Scientist: How does an antibody grip a surface where acidic and basic side chains crowd around exposed loop backbone, with only a little hydrophobic surface between them? That is the problem at this site on an archaeal peptidyl-tRNA hydrolase.

The target sequence is: MKQAIVARTDIGMGQGKLAAQVAHASLSAYEKADSQLRRQWKDGGQKKVVLKGESERQLHELAEIADSDGIPNALVRDAGHTQLEPGTVTALAVGPAADDRVDRVTGDLSLF

The starting antibody Fv is: VH: QVQLVQSGAEVKKPGASVKVSCKAFGYTDTNYLMHWVRQAPGQGLEWVGWINPEDGDTNYAQKFQGRVTMTRDTSISTAYMELSRLRSDDTAVYYCARRGDDTHAFAIWGQGTMVTVSS VL: DIQMTQSPSSVSASVGDRVTIACRASESIRNSLNWYQQRPGKAPQLLIYAASKLASGVPSRFSGSGSGTDFTLTINSLQPEDFATYYCQQSYDPPRTFGGGTKLEIK

The two are predicted to dock like this:
Amino acid sequence: MKQAIVARTDIGMGQGKLAAQVAHASLSAYEKADSQLRRQWKDGGQKKVVLKGESERQLHELAEIADSDGIPNALVRDAGHTQLEPGTVTALAVGPAADDRVDRVTGDLSLF
Amino acid sequence: QVQLVQSGAEVKKPGASVKVSCKAFGYTDTNYLMHWVRQAPGQGLEWVGWINPEDGDTNYAQKFQGRVTMTRDTSISTAYMELSRLRSDDTAVYYCARRGDDTHAFAIWGQGTMVTVSS
Amino acid sequence: DIQMTQSPSSVSASVGDRVTIACRASESIRNSLNWYQQRPGKAPQLLIYAASKLASGVPSRFSGSGSGTDFTLTINSLQPEDFATYYCQQSYDPPRTFGGGTKLEIK
């Protein structure tokens, strides 16, 4: 069981903002998991990896792959926007799910 | 005030290299990527790439891969772009640019550096 | 690469006119479209980001609209300082690409 969090490198977030966005993504994706996945991941120590994201397109494409595979996932955006088209996408969390399922979505990405 | 100040105009021959500097004022340079954008005379804008001053990570447009090298010196808050094997069609104004606080659009621009490549 | 097409390439207008400038992306960029103004001999200046959000200090006579592939910059009641070249730019996927520009000239 693990969760992979893809954080964008191409927008130059400061360390504090990056940490906050990763935390929001982790929580949001966890809330989309069913109770079995939540329990297994929590009991296993909540393993997380943070990976480099290259663009807004990449995060959207990875989210679509995770959705089509039935893997809980969440995109998070920068705060301060109120429009139907919200602010900059900053991070995507994929999982919690089995390691091999998460790796099929994010396994080609480099560690942060 | 937030400001980007670039090095002066350069005249080069084909086959040479040029290194343009961009000094950051009024903010912590390691908190933001530095982008480079060029504009040939009478033409539009073309993105070259970015450098992360914190760790030196870079991303270059494929067109420039192998010819461009971006570096930084954080002790003087300065980013550099070096373009090698210059051709006449590299003649352009080269800008450094930074995102805004709420956007990844380029809210802050240097004044530009004219690089002329001629025989 | 995502191609950005602007139209028209130039427009002639008078002070007080309303002008619209179009920008089309070769594929969906959602709302990741920015607009810049460039006066002759000057660096570009950000006008609009996220398709419709006004940058700090930009007059309210500027507005942006659109999403997906089709975007519009509108200038209401042109002022003398608005005669410049305008560029759209996508920030959805690298390389960040710009439209070819629209030169707004005084009639």

Colleague: Every structure and outcome here comes from computation, not measurement. Numbering runs sequentially along each chain, with no antibody scheme, and binder residues are marked heavy or light. At the start, the heavy chain covers the target loop from T9 to G12 and reaches Q15 and K52. The light chain meets target S55 and the helix carrying E56, R57 and H60.

Scientist: The first step combines heavy H104R and light Y92P. What happens?

Colleague: Predicted binding is greatly reduced. Heavy H104 originally rests against target I11 and T88, while light Y92 lies along target E56 and R57, hydrogen bonding backbone to backbone. Proline lacks a backbone NH, and arginine brings charge to a hydrophobic contact. Either could hurt, but the variant has no reliable pose to check.

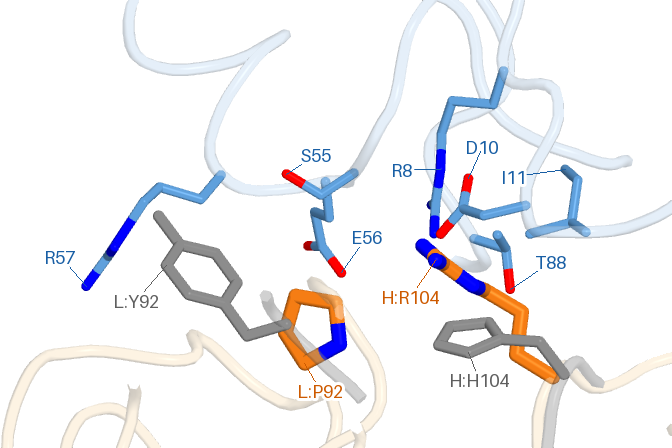
Heavy H104R and light Y92P are laid onto the earlier pose, with old side chains gray, new ones orange and target residues, including I11, E56 and R57, blue. These views use one predicted model apiece and draw its polar contacts as dashes; the text goes by what most predictions agree on, which may be fewer bonds.

Scientist: What about heavy H104W with light D93Y?

Colleague: That sharply reduces predicted binding. Light D93 hydrogen bonds to target S55 and forms a salt bridge with R57, a charge pairing tyrosine cannot supply. Tryptophan may also be too bulky beside target I11. With the binder's placement uncertain, both remain inferences.

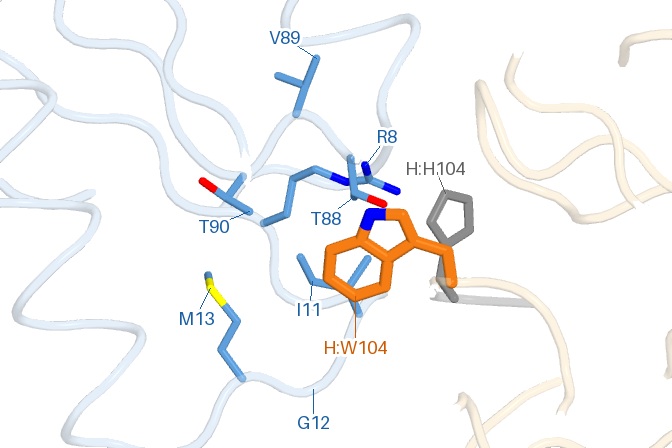
Heavy H104W is overlaid on the earlier pose near target R8, I11 and T88.

Scientist: And light D93Q together with light P94Y?

Colleague: Again, predicted binding is greatly reduced. Glutamine removes the charge facing target R57, and a large ring replaces a proline that only grazes target E54 and S55. No dependable pose emerges to show where either goes.

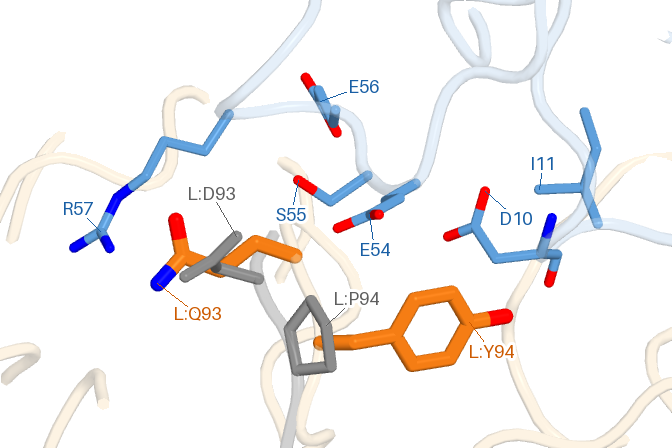
Light D93Q and P94Y are superimposed on the earlier pose beside target E54, S55 and R57.

Scientist: What does light D93Q do alone?

Colleague: It reduces predicted binding, though less severely than the pair. Glutamine can still hydrogen bond, so the missing charge opposite target R57 is a likely cause, although the pose is unresolved. The comparison suggests that light P94Y adds its own penalty.

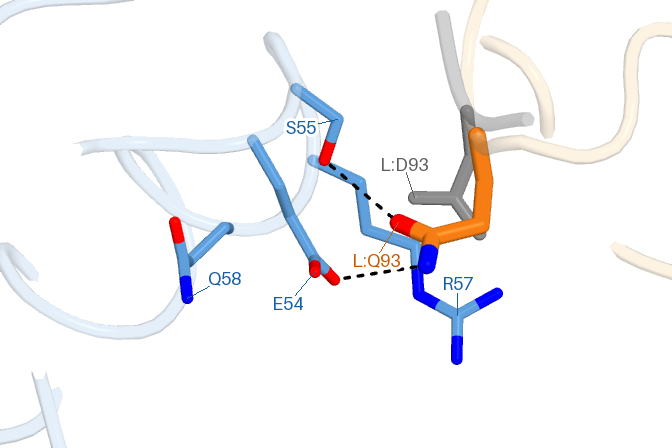
Light D93Q is shown with target E54, S55, R57 and Q58.

Scientist: How does heavy H104L fare?

Colleague: Predicted binding is greatly improved, and this becomes the running best. In this CDR-H3 position, leucine keeps the contact with target I11 and gives up the one with T88. A moderately sized, nonpolar side chain probably suits isoleucine better than polar histidine does. That would also fit the arginine and tryptophan results, though each involves a second change.

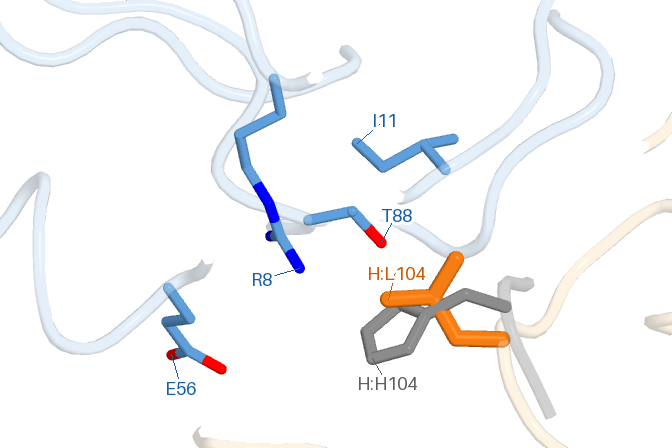
Heavy H104L appears among target R8, I11, E56 and T88.

Scientist: On that background, what comes of heavy D102M and light P94T?

Colleague: They improve predicted binding, and both carry forward. Heavy D102 has no stable partner, whereas methionine lies against target Q83 and bonds through its backbone to that of E85. Light T94 fits against target E54 and hydrogen bonds to its backbone. Elsewhere, light Y92 gains contact with target H60, and light S32 loses its bond to E56. This step alone cannot divide the credit.

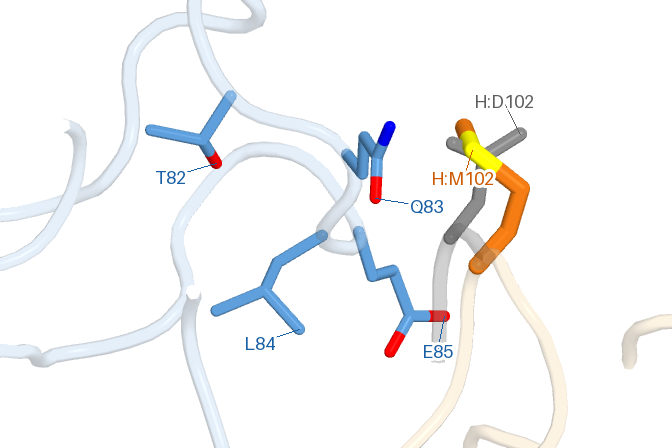
Heavy D102M is shown beside target T82, Q83, L84 and E85.

Scientist: Suppose the changes are heavy R99Y and light A50H.

Colleague: Predicted binding is essentially unchanged, so neither is kept. Tyrosine loses arginine's hydrogen bond to the target I11 backbone, and light residue 50 stays at the fringe near target E85. Heavy M102 trades its bond with target E85 for contacts with I11, D78 and T88, which may compensate.

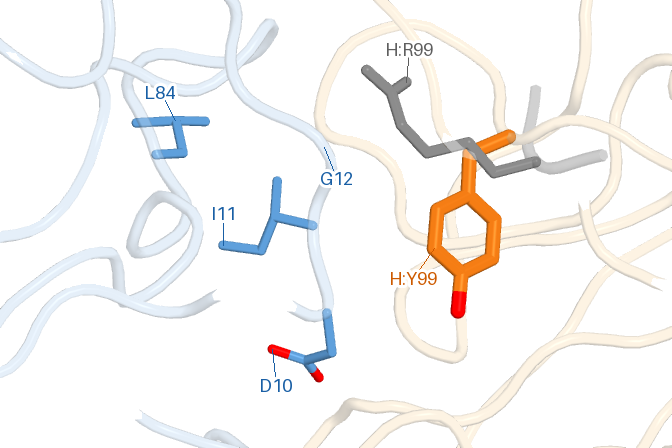
Heavy R99Y is drawn with target D10, I11, G12 and L84.

Scientist: What about heavy E54R and light E27L?

Colleague: The pair leaves predicted binding about the same, and the running best stands. Heavy E54 only brushes target Q15 here, while arginine rests against it and bonds to the M13 backbone. Leucine still touches target R57 but cannot form the salt bridge, and light R96 loses its own with target D10. Gains and losses may cancel.

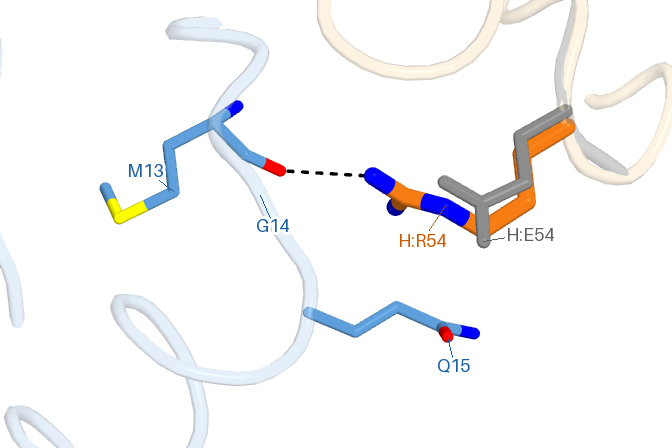
Heavy E54R appears beside target M13, G14 and Q15.

Scientist: And light R30K with light S32D, both in CDR-L1?

Colleague: There is no appreciable change in predicted binding, and neither carries forward. Lysine stays against target H60, dropping both arginine's hydrogen bond there and its closeness to the positive target R77. Aspartate puts a negative charge near target E56, which serine hardly reaches. One repulsion may simply replace another.

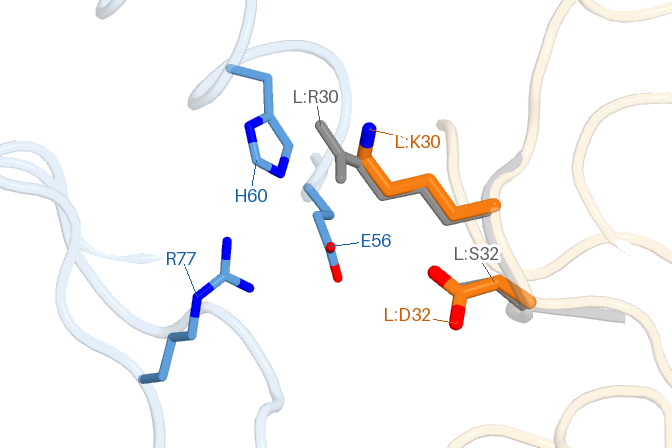
Light R30K and S32D are shown with target E56, H60 and R77.

Scientist: How about light S91D and light T94L?

Colleague: Predicted binding is roughly unchanged, so the running best stays. Light residue 91 only skims target R8 in either form. Leucine keeps contact with target E54 but loses threonine's hydrogen bond to its backbone, suggesting that this bond is dispensable, at least in this pairing.

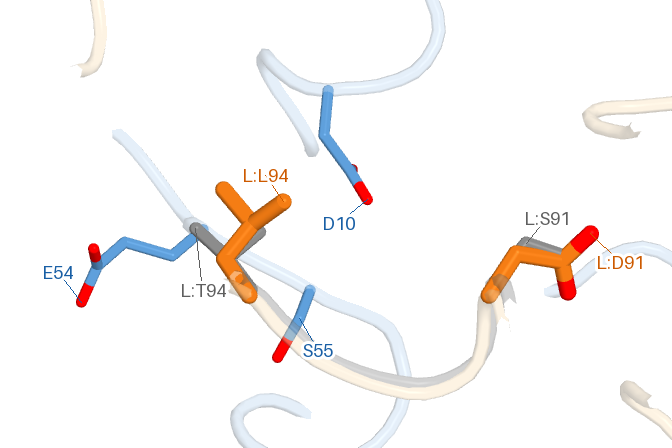
Light T94L and S91D are drawn with target D10, E54 and S55.

Scientist: What follows from heavy N31H and light A55H?

Colleague: Improved predicted binding, and both join the running best. In CDR-H1, heavy N31 scarcely reaches target G12, whereas histidine lies against M13 and G14. Light residue 55 has no lasting target contact before or after. The new packing is the more visible explanation, but it is not isolated, and it comes as heavy L33 loses packing with target I11 and light T94 with target E54.

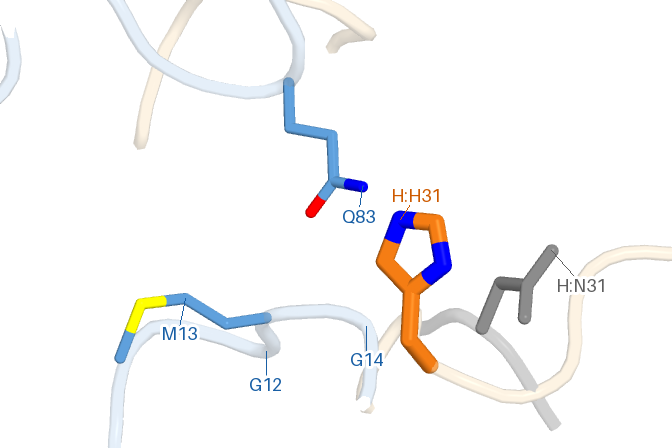
Heavy N31H is shown near target G12, M13, G14 and Q83.

Scientist: What happens with light Y92E and light D93E?

Colleague: Predicted binding is greatly reduced. In the running best, light Y92 spreads across target E56, R57 and H60, while light D93 engages S55 and R57. The variant cannot be placed with confidence. Plausibly, it suffers from losing the aromatic surface, adding an acid near target E56 and lengthening the neighbouring side chain.

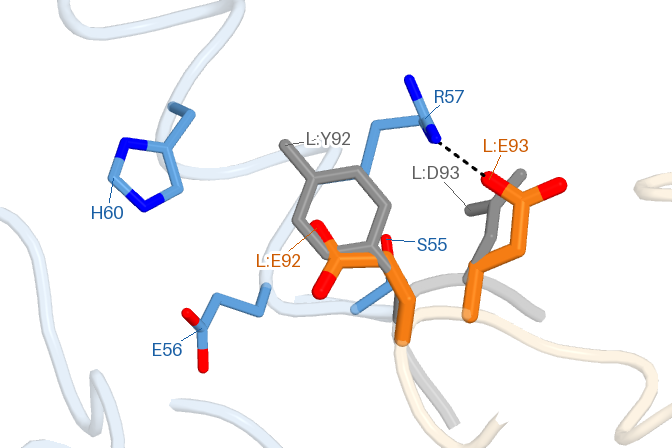
Light Y92E and D93E appear with target S55, E56, R57 and H60.

Scientist: And heavy R99M with light T94H?

Colleague: This step brings a large reduction in predicted binding. Heavy R99 now hydrogen bonds to the backbone of target I11, G12 and Q83, while methionine finds no steady partner. Heavy H31 also leaves target M13 and G14. Light H94 touches target E54 without threonine's hydrogen bond. Losing arginine may loosen the loop contacts, but tyrosine is tolerated there in an earlier background, so I would not call it indispensable or clear the histidine of blame.

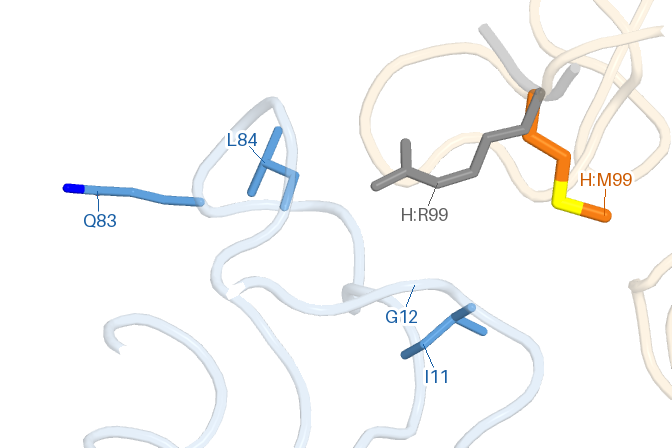
Heavy R99M is drawn among target I11, G12, Q83 and L84.

Scientist: What does heavy D57W do?

Colleague: By itself, it strongly reduces predicted binding. This CDR-H2 aspartate forms a salt bridge with target K52, whereas tryptophan merely leans on the lysine. Other contacts shift in both directions, but the simplest inference is that a larger surface cannot replace this charge pair.

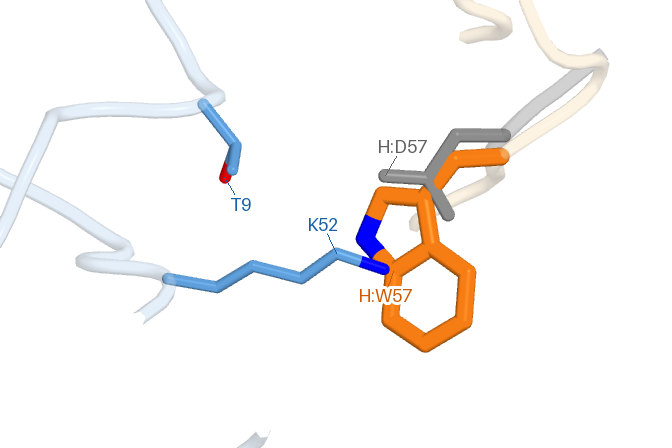
Heavy D57W is shown beside target T9 and K52.

Scientist: What if heavy H31N is combined with light R30Y?

Colleague: Predicted binding is reduced. The returning asparagine gives up the packing against target M13 and G14. Tyrosine stays against target H60 without arginine's hydrogen bond. Light D93 also loses its salt bridge to target R57, and heavy R99 its bond to G12. That fits a useful role for heavy H31, though either change could be responsible.

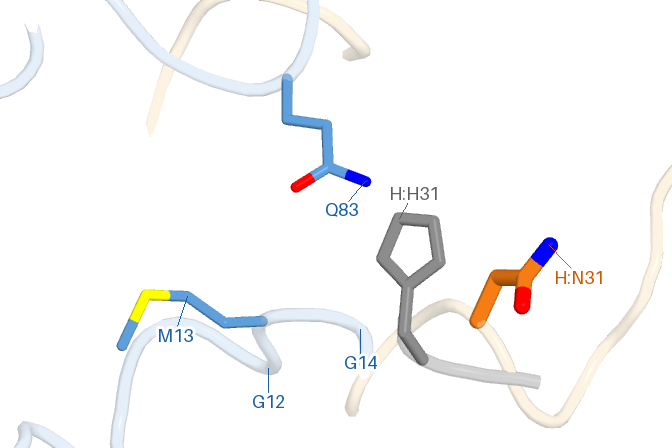
Heavy H31N appears with target G12, M13, G14 and Q83.

Scientist: How do heavy N59S and light E27L fare?

Colleague: They leave predicted binding effectively unchanged and are not kept. Serine loses only a glancing contact with target E54. Leucine again stays against target R57 without a salt bridge. Both steps containing light E27L therefore suggest that its charge matters little, perhaps because light D93 already pairs with that arginine.

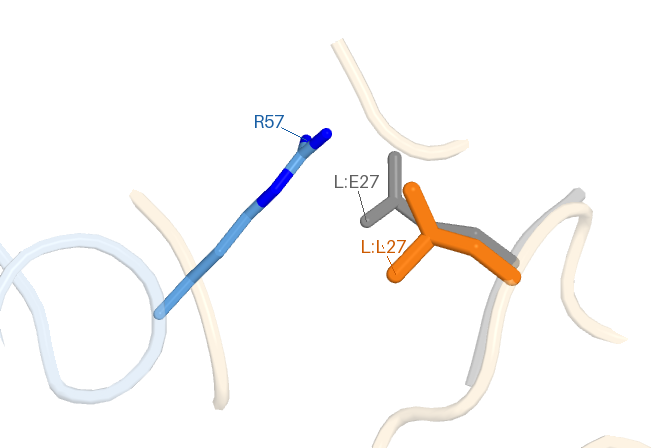
Light E27L is shown next to target R57.

Scientist: What about heavy M102D on its own?

Colleague: Predicted binding is about the same, and methionine stays in the running best. Aspartate loses the packing against target T82, Q83 and L84 but retains the backbone hydrogen bond with E85. The side chain seems to add little here. That hints that light P94T matters in their shared step, although the background has since changed.

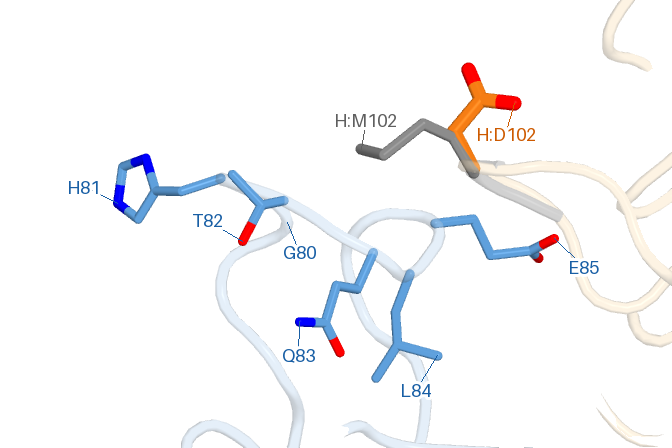
Heavy M102D is drawn beside the target stretch from G80 to E85.

Scientist: And heavy E54D with light D93E?

Colleague: Together they reduce predicted binding. The shorter heavy D54 loses glutamate's hydrogen bond and packing with target Q15. The longer light E93 keeps the salt bridge with target R57 but loses the hydrogen bond to S55. Both charges are preserved, so reach and geometry probably matter at one or both positions.

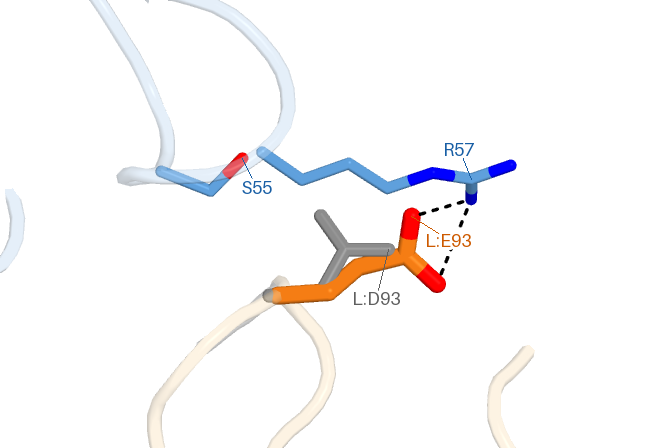
Light D93E appears with target S55 and R57.

Scientist: Which design is best overall?

Colleague: The one carrying heavy N31H, D102M and H104L with light A55H and P94T. Its predicted binding is greatly improved over the start, and its interface is modelled with confidence.

Its sequence is: VH: QVQLVQSGAEVKKPGASVKVSCKAFGYTDTHYLMHWVRQAPGQGLEWVGWINPEDGDTNYAQKFQGRVTMTRDTSISTAYMELSRLRSDDTAVYYCARRGDMTLAFAIWGQGTMVTVSS VL: DIQMTQSPSSVSASVGDRVTIACRASESIRNSLNWYQQRPGKAPQLLIYAASKLHSGVPSRFSGSGSGTDFTLTINSLQPEDFATYYCQQSYDTPRTFGGGTKLEIK

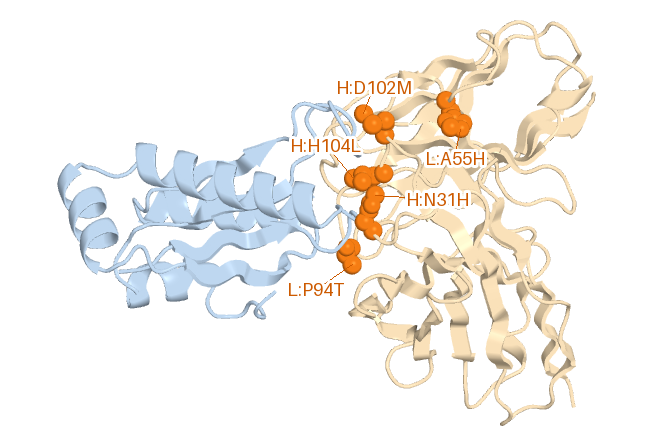
The whole final complex shows the target in pale blue and the binder in pale orange, with side chains that differ from the start as orange spheres.

Scientist: So what does this target want from a binder?

Colleague: The predictions most clearly favor a moderately sized hydrophobic residue, heavy L104, against target I11, and well-placed acids: heavy D57 at target K52, and light D93 at target S55 and R57. Single changes support each of these.

Paired changes give more tentative support to aromatic light Y92 along the target helix, heavy H31 against target M13 and G14, heavy R99 donating hydrogen bonds to loop backbone, and heavy E54 reaching target Q15. Threonine or leucine appears acceptable at light 94. Heavy L33 and W50 also cover the target loop around D10, but no step varies them. There seems to be more freedom at light 27 and heavy 102.

The predictions argue against removing the acids at heavy 57 and light 93. Less certainly, they disfavor arginine or tryptophan at heavy 104, proline or glutamate at light 92, a longer acid at light 93, and aromatic rings at light 94.